Mutations in a minibinder against a DUF2493 domain-containing protein

Target sequence: MAAGGVSKILACGGREYRDYRRLSSVLDNLCHERGWIVGSPDGLWMPNVTVISGMARGADTLAVDWATDNFCPTLKFYADWDTHGKAAGPIRNQQMIDEGKPDLVVAFPGGRGTADMVRRSRKAGIEVVEILA

Starting binder sequence: SLSEKIREFQKIAETSDDIAEKLAGLVALVKIFMFEDKFTKEQLEEVGEVFDAIEEELEEVAEKSDEVSVNFEKLKEIFKEAKEKIREKQQ

All structures and binding outcomes described here come from computation, not from measurement.

Variant 1. The starting binder, the first parent sequence, changes Ser69 to Asp, Lys74 to Trp and Leu75 to Lys. Loop residue Ser69 hydrogen-bonds to target Thr74 and Lys76, while the other two, in helix 4, lie against target Phe71. The variant is predicted to destabilize the complex severely and is dropped. It cannot be placed reliably, but losing a hydroxyl and putting charge beside an aromatic ring may both cost.

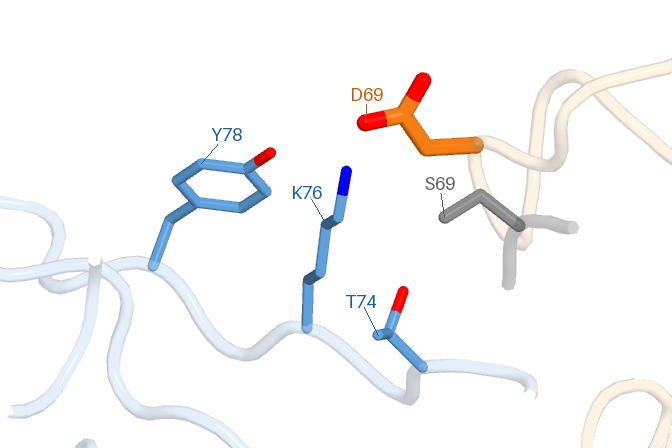
Ser69 to Asp in the parent's pose near target Thr74, Lys76 and Tyr78, with the old side chain gray, the new one orange and target residues blue. In every panel, a dashed line is a polar contact in that particular model; the discussion ignores those that don't recur across predictions.

Variant 2. Glu21 goes to Trp, Val27 to Phe and Ser69 to Tyr. In helix 2, Glu21 has no consistent partner and Val27 rests on target Phe71 and Pro73; Ser69 bonds to target Thr74 and Lys76. This scores far below the parent sequence, which stays. No dependable pose emerges, perhaps because rings crowd the small sites at 27 and 69.

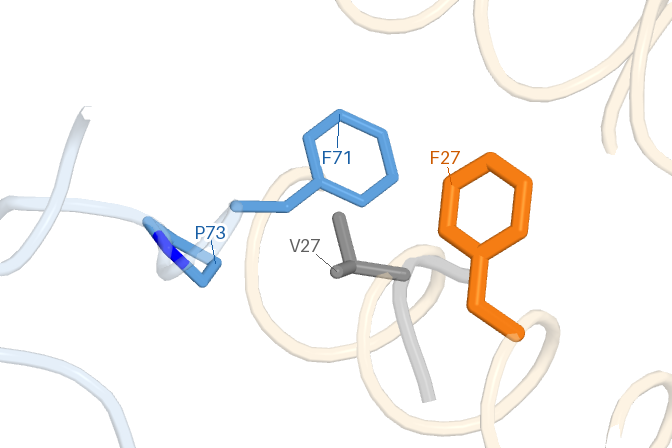
Val27 to Phe in the parent's pose, beside target Phe71 and Pro73.

Variant 3. The mutations are Ile32 to Pro in helix 2 and Val68 to Ile in the loop. Ile32 grazes target Val38, and Val68 grazes target Thr74 and Leu75. The pair is computed to be strongly unfavorable and is discarded. Its placement is uncertain; proline, lacking a backbone NH, could distort helix 2.

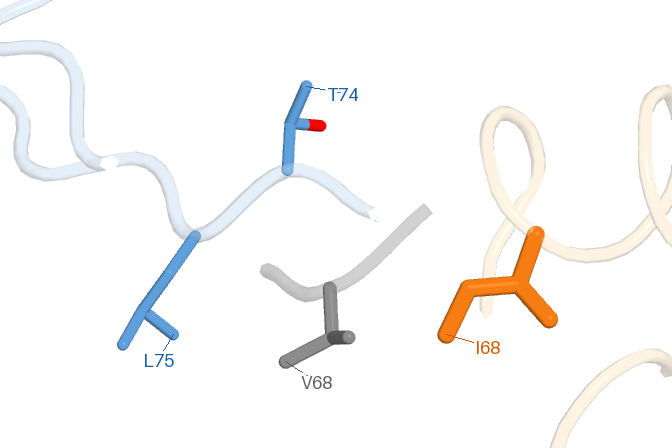
Val68 to Ile in the parent's pose, beside target Thr74 and Leu75.

Variant 4. Ala28 changes to Leu, Lys31 to Tyr and Ser69, the partner of target Thr74 and Lys76, to Trp. In helix 2, Ala28 brushes target Val6, Val38 and Asn48. Lys31 lies along target Val38, Met46 and Phe71 and hydrogen-bonds to the backbone of Pro47, Asn70 and Phe71. The modelled interface deteriorates sharply, leaving no credible pose, and the parent sequence stands. Tyrosine probably cannot replace an amine that serves several backbone carbonyls, though the other mutations add bulk too.

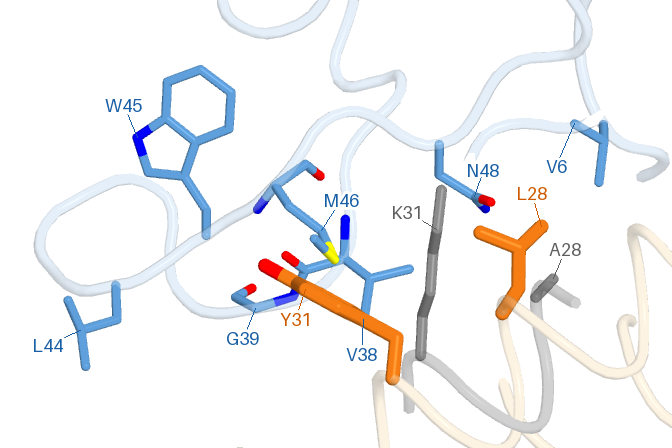
Lys31 to Tyr and Ala28 to Leu in the parent's pose, near target Val6, Val38, Met46 and Asn48.

Variant 5. Lys31 goes to Leu, Glu67 to Ala and Val68 to Thr. Lys31 bonds to the target backbone; in the loop, Glu67 pairs backbones with target Lys76 and Val68 skims target Thr74 and Leu75. The set is predicted to be very harmful and is rejected. No pose is trustworthy, but leucine offers lysine's nonpolar character without its hydrogen bonds, a plausible cause.

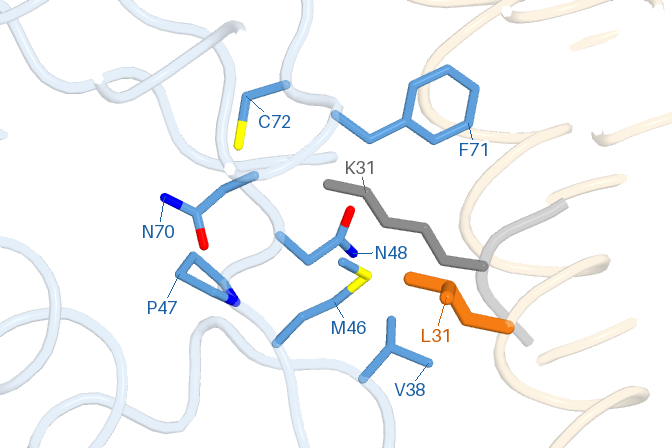
Lys31 to Leu in the parent's pose, near target Val38, Met46, Pro47, Asn70 and Phe71.

Variant 6. Ser69, bonded to target Thr74 and Lys76, goes to Thr, and Phe72, in helix 4 without a regular target partner, goes to Trp. The pair is predicted to stabilize the complex and gives the new parent sequence. Thr69 keeps the bonds to Thr74 and now leans on Lys76, while binder Val70 gains target Pro73. Trp72 stays out of the interface. Threonine retains the hydroxyl and favors an extended backbone, which may suit pairing with the target strand, although an indirect effect of Trp72 is possible.

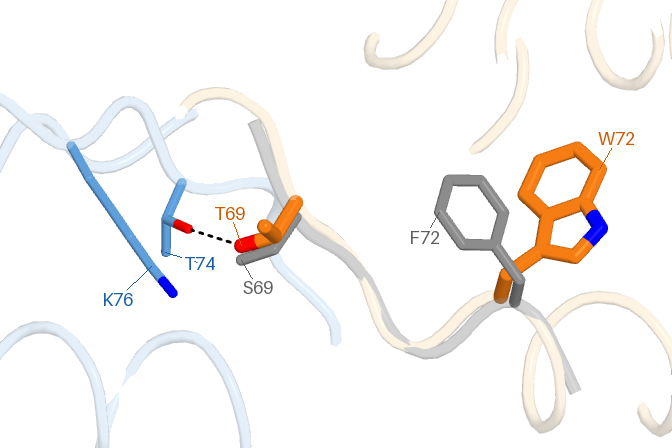
Ser69 to Thr and Phe72 to Trp, with target Thr74 and Lys76.

Variant 7. Glu21, now just reaching target Lys8, changes to Pro, and Thr69, bonded to target Thr74, changes to Leu. The result falls far below the parent sequence in score and is set aside. It has no reliable pose. Either the lost hydroxyl or a proline in helix 2 could be responsible.

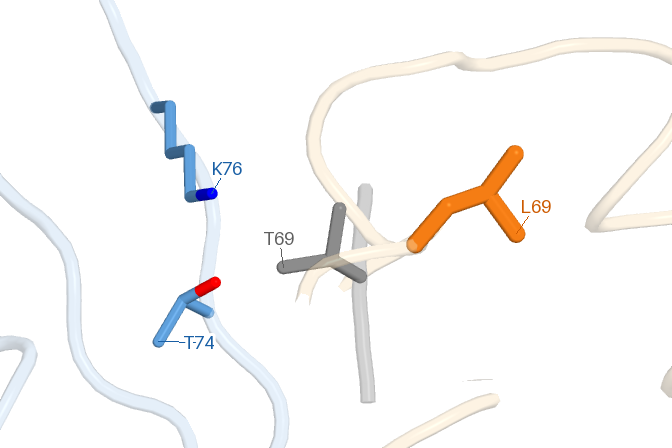
Thr69 to Leu in the parent's pose, beside target Thr74 and Lys76.

Variant 8. Phe35 goes to Leu, Val70 to Ile and Ile78 to Arg. Phe35, in helix 2, covers target Val38, Gly39, Leu44, Trp45 and Met46. Val70 meets target Pro73, and Ile78, in helix 4, meets target Phe71. Together they are predicted to be harmless, but are not kept. Leu35 holds Val38, Trp45 and Met46, and Ile70 adds Phe71 while Arg78 leaves it. Gains and losses may cancel.

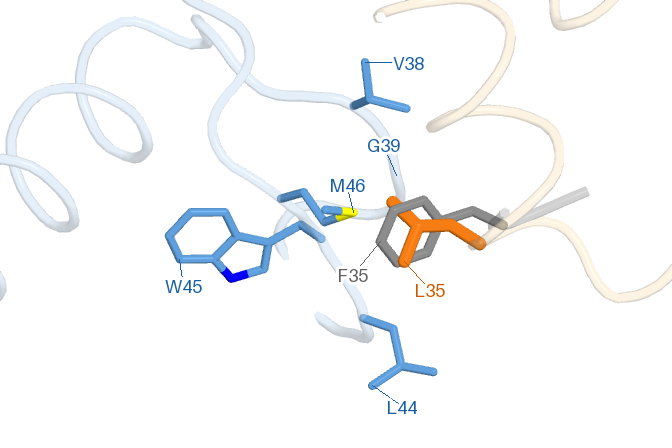
Phe35 to Leu beside target Val38, Gly39, Leu44, Trp45 and Met46.

Variant 9. Glu8 changes to Asp, Leu23 to Lys and Glu67 to Lys. Glu8, in helix 1, bonds to the backbone of target Gly5. Leu23, in helix 2, brushes target Pro73, and Glu67 pairs with target Lys76. The combination is computed to be highly unfavorable and is dropped. Asp8 rests on target Gly4, Lys23 loses contact, and Lys67 forms a salt bridge with target Glu99 in place of its backbone pairing. Binder Lys5 gains a bond to target Ile37, but binder Asp66 and Thr69 lose bonds to target Tyr78 and Thr74. The salt bridge apparently cannot compensate for a loosened loop.

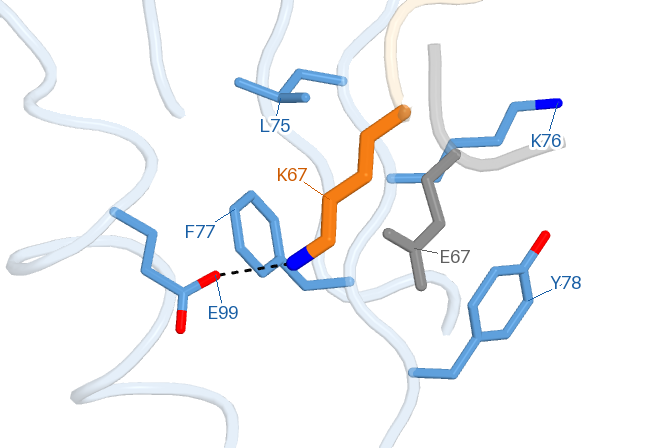
Glu67 to Lys with target Leu75, Lys76, Phe77, Tyr78 and Glu99.

Variant 10. Glu8, bonded to target Gly5, goes to Pro, and Ala28, lightly touching target Val6, Val38 and Asn48, goes to Gly. The variant scores about level with the parent sequence, which is retained. Pro8 only grazes target Met1, and Gly28 grazes Asn48. Binder Lys31 gains a bond to Asn48, while binder Ile32 loses Val38. The Glu8 bond seems dispensable.

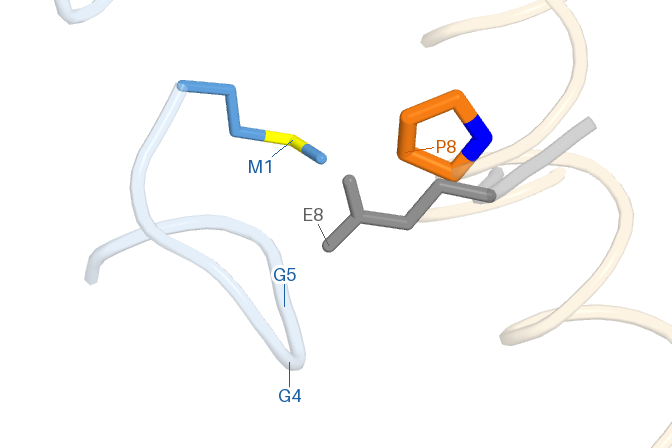
Glu8 to Pro near target Met1, Gly4 and Gly5.

Variant 11. Glu21 changes to Asp, Glu67 to Arg and Thr69 to Ala. Glu21 skims target Lys8, and the loop residues pair with target Lys76 and Thr74, respectively. This is predicted to destabilize the complex and is not adopted. The binder sits differently, with Arg67 against target Asp69 and no lasting contact for Asp21 or Ala69. Losing the strand pairing may let it shift.

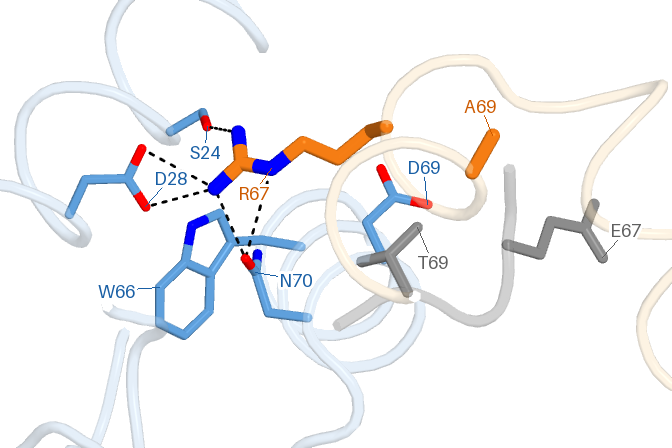
Glu67 to Arg and Thr69 to Ala, with the parent overlaid on the variant's pose, near target Ser24, Asp28, Trp66, Asp69 and Asn70.

Variant 12. Val27, against target Phe71 and Pro73, goes to Phe, and Val68, against target Leu75, goes to Tyr. The pair is predicted to be very harmful and is discarded. Placement is unreliable, as with the earlier Phe27, suggesting too little room for a ring, though Tyr68 may also interfere.

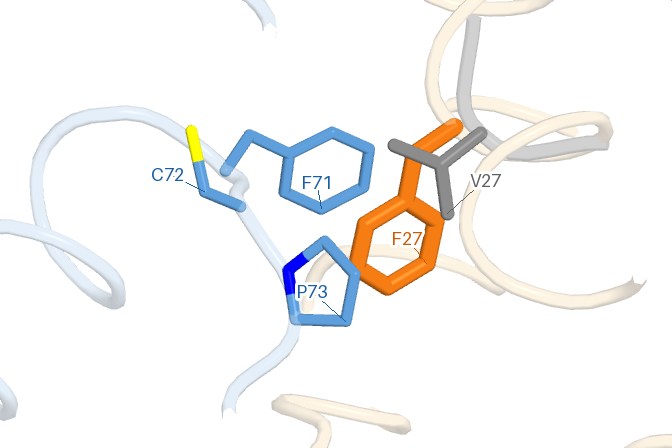
Val27 to Phe beside target Phe71, Cys72 and Pro73.

Variant 13. Glu21 changes to His, Lys31 to Trp and Phe35 to Tyr. Glu21 brushes target Lys8, while Lys31 and Phe35 share target Val38 and Met46. The modelled interface deteriorates greatly, so the parent sequence remains. The pose is doubtful. Tryptophan probably cannot reproduce lysine's bonds to the target backbone, and Tyr35 brings a hydroxyl to a largely nonpolar patch.

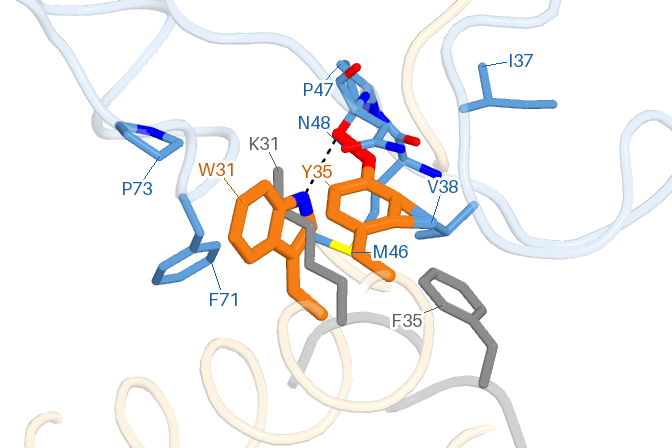
Lys31 to Trp and Phe35 to Tyr near target Val38, Met46, Pro47, Asn48 and Phe71.

Variant 14. Glu8, bonded to target Gly5, goes to Met, and Val27, on target Phe71 and Pro73, goes to Ala. The variant scores far below the parent sequence and is rejected. No convincing pose is found. Since position 8 tolerated proline, a gap left by Ala27 is the likelier cause.

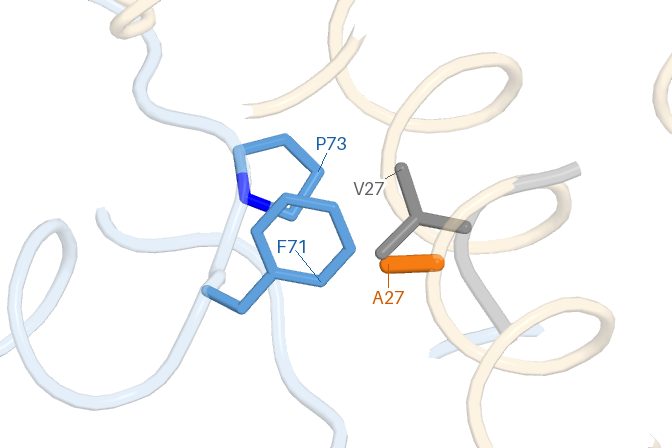
Val27 to Ala in the parent's pose, beside target Phe71 and Pro73.

Variant 15. Leu23 changes to Asn, Lys31 to Phe and Leu75 to Ile. Leu23 grazes target Pro73, and the other two contact target Phe71, with Lys31 also bonding to its backbone. The set is computed to be strongly unfavorable and is dropped. As in every variant lacking Lys31, placement is uncertain, which points to the missing amine without isolating it.

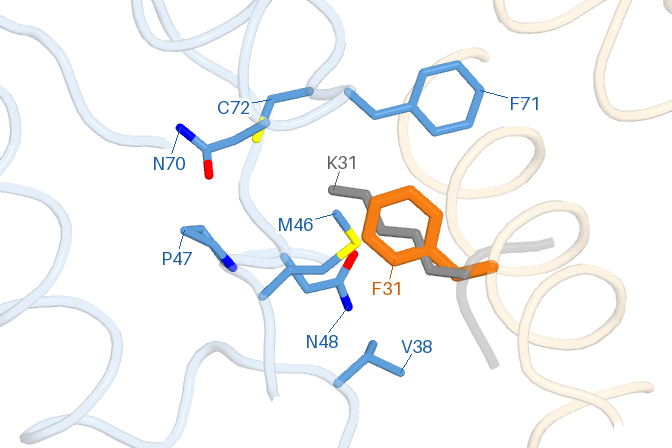
Lys31 to Phe in the parent's pose, near target Val38, Met46, Pro47, Asn70 and Phe71.

Variant 16. Ala24 goes to Thr, Glu67 to Gln and Asn71 to Asp. Ala24, in helix 2, touches target Val6. In the loop, Glu67 pairs with target Lys76 and Asn71 brushes target Phe71. The modelled interface improves, and this becomes the parent sequence. Thr24 nestles among target Val6, Asn48, Val49 and Pro73, hydrogen-bonding to Thr50 and, through backbone, to Asn48. Gln67 keeps its pairing, adds a bond to the Lys76 backbone and contacts target Leu75; Asp71 still only brushes Phe71. Binder Asp18 gains a salt bridge with target Lys8, and binder Phe9 and Glu21 reach target Val38 and Val6, respectively. Threonine plausibly fills a partly polar hollow, and glutamine can donate a hydrogen bond where glutamate cannot, but their shares are unresolved.

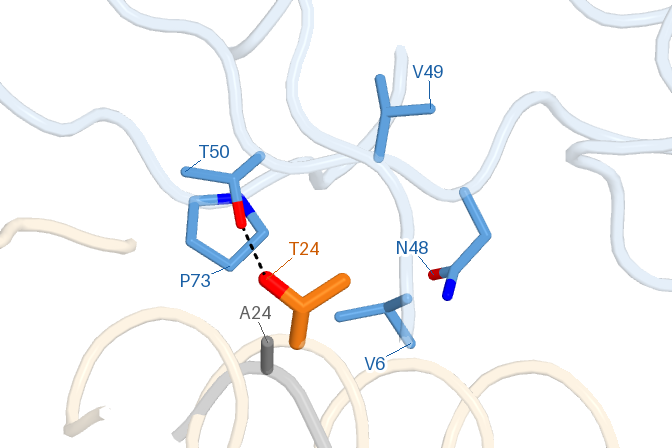
Ala24 to Thr among target Val6, Asn48, Val49, Thr50 and Pro73.

Variant 17. Leu2 changes to Ile and Glu8 to Asn in helix 1, and Glu57 to Pro in helix 3. None has a persistent target contact in the current parent sequence. The mutations are predicted to be harmless, with no real gain, and are not kept. The new residues also lack steady partners, which probably explains the indifference.

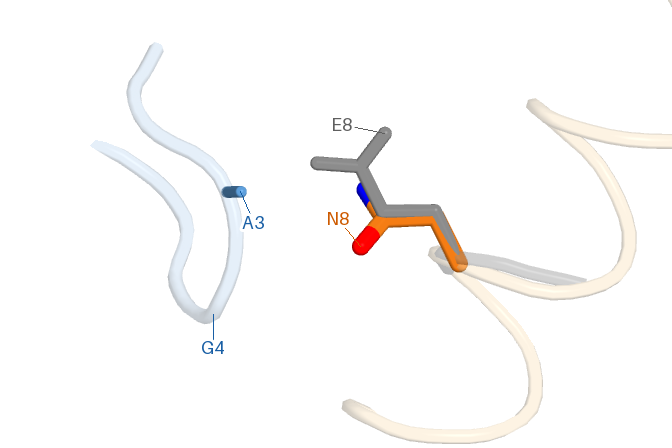
Glu8 to Asn near target Ala3 and Gly4.

Variant 18. Lys5 goes to Gln, Ala28 to Gly and Val70 to Ile. Lys5, in helix 1, has no regular partner, Ala28 skims target Val38 and Asn48, and Val70 lies on target Phe71 and Pro73. The variant scores about the same, so the parent sequence stays. Gln5 touches Val38 and bonds to the backbone of target Ile37 and Gly39, Gly28 keeps its light contacts, and Ile70 adds target Cys72. Binder Val27 loses Pro73, possibly offsetting these gains.

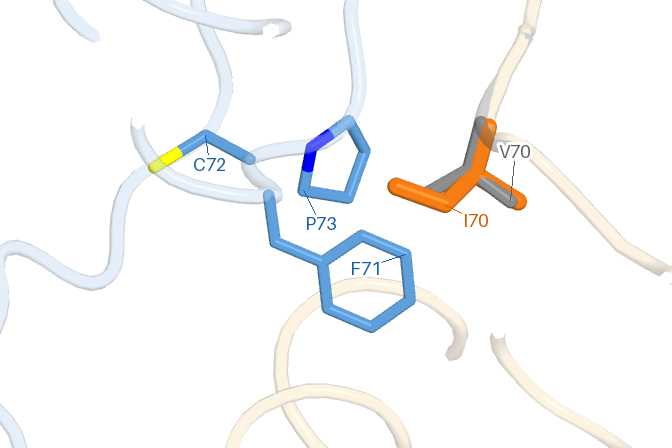
Val70 to Ile beside target Phe71, Cys72 and Pro73.

Variant 19. Glu8 changes to Asn, Gly25 to Ala and Ala28 to Gly. Glu8 lacks a steady partner; in helix 2, Gly25 grazes target Val6 and Ala28 grazes target Val38 and Asn48. The set is predicted to be helpful and is carried forward. Binder Asp71 now settles against target Phe71, but the mutated positions' unchanged contacts do not explain the gain. Asn8 and Gly28 each appeared in neutral variants, so Ala25 may be steadying the helix, though it is never tested alone.

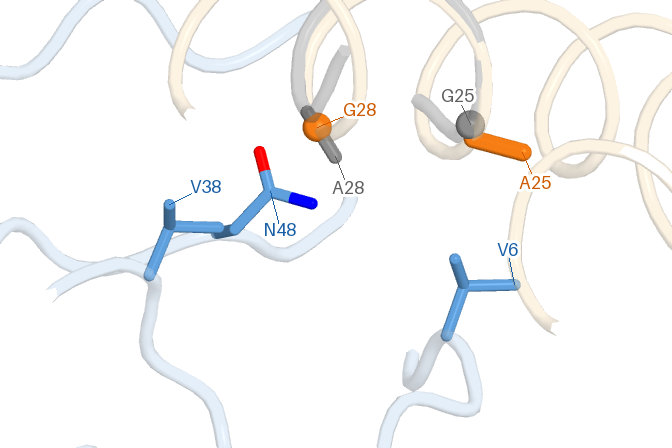
Ala28 to Gly and Gly25 to Ala near target Val6, Val38 and Asn48.

The best design combines variants 6, 16 and 19. It scores far above the starting binder, and its interface is predicted with confidence.

Final binder sequence: SLSEKIRNFQKIAETSDDIAEKLTALVGLVKIFMFEDKFTKEQLEEVGEVFDAIEEELEEVAEKSDQVTVDWEKLKEIFKEAKEKIREKQQ

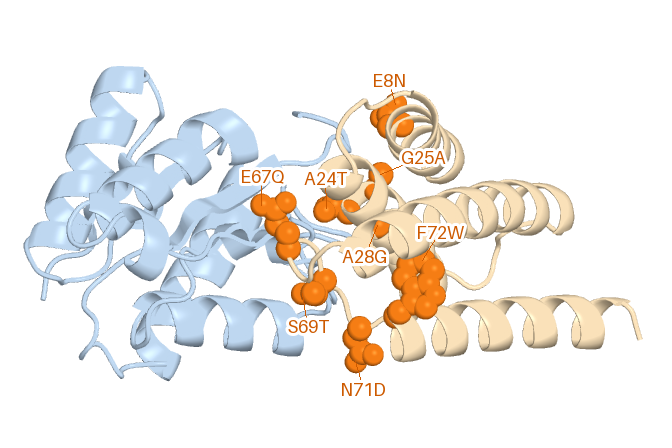
The final complex, with the target pale blue, the binder pale orange and side chains that differ from the start as orange spheres.

Against this target, the predictions favor a binder that surrounds target Phe71 with a helix and a loop and pairs that loop with the strand at target Thr74 to Lys76. On binder helix 2, they favor Thr24 for its mix of nonpolar contact and hydrogen bonding, a valine-sized residue at 27, and Lys31, with its nonpolar stem and an amine for the target backbone. Position 35 suits a hydrophobic side chain facing target Val38, Trp45 and Met46. In the binder loop, they favor neutral Gln67, a small hydroxyl residue at 69, preferably threonine, and valine or isoleucine at 70. Binder Lys74 and Leu75 help cover target Phe71, while Asp18 supplies a negative charge for target Lys8.

The predictions weigh against replacing Lys31, enlarging or shrinking Val27, putting positive charge at 67, removing the small hydroxyl side chain at 69, and placing proline in helix 2. Because mutations are always tested together, these preferences are inferences, firmest where a pattern recurs, as at 27, 31 and 69.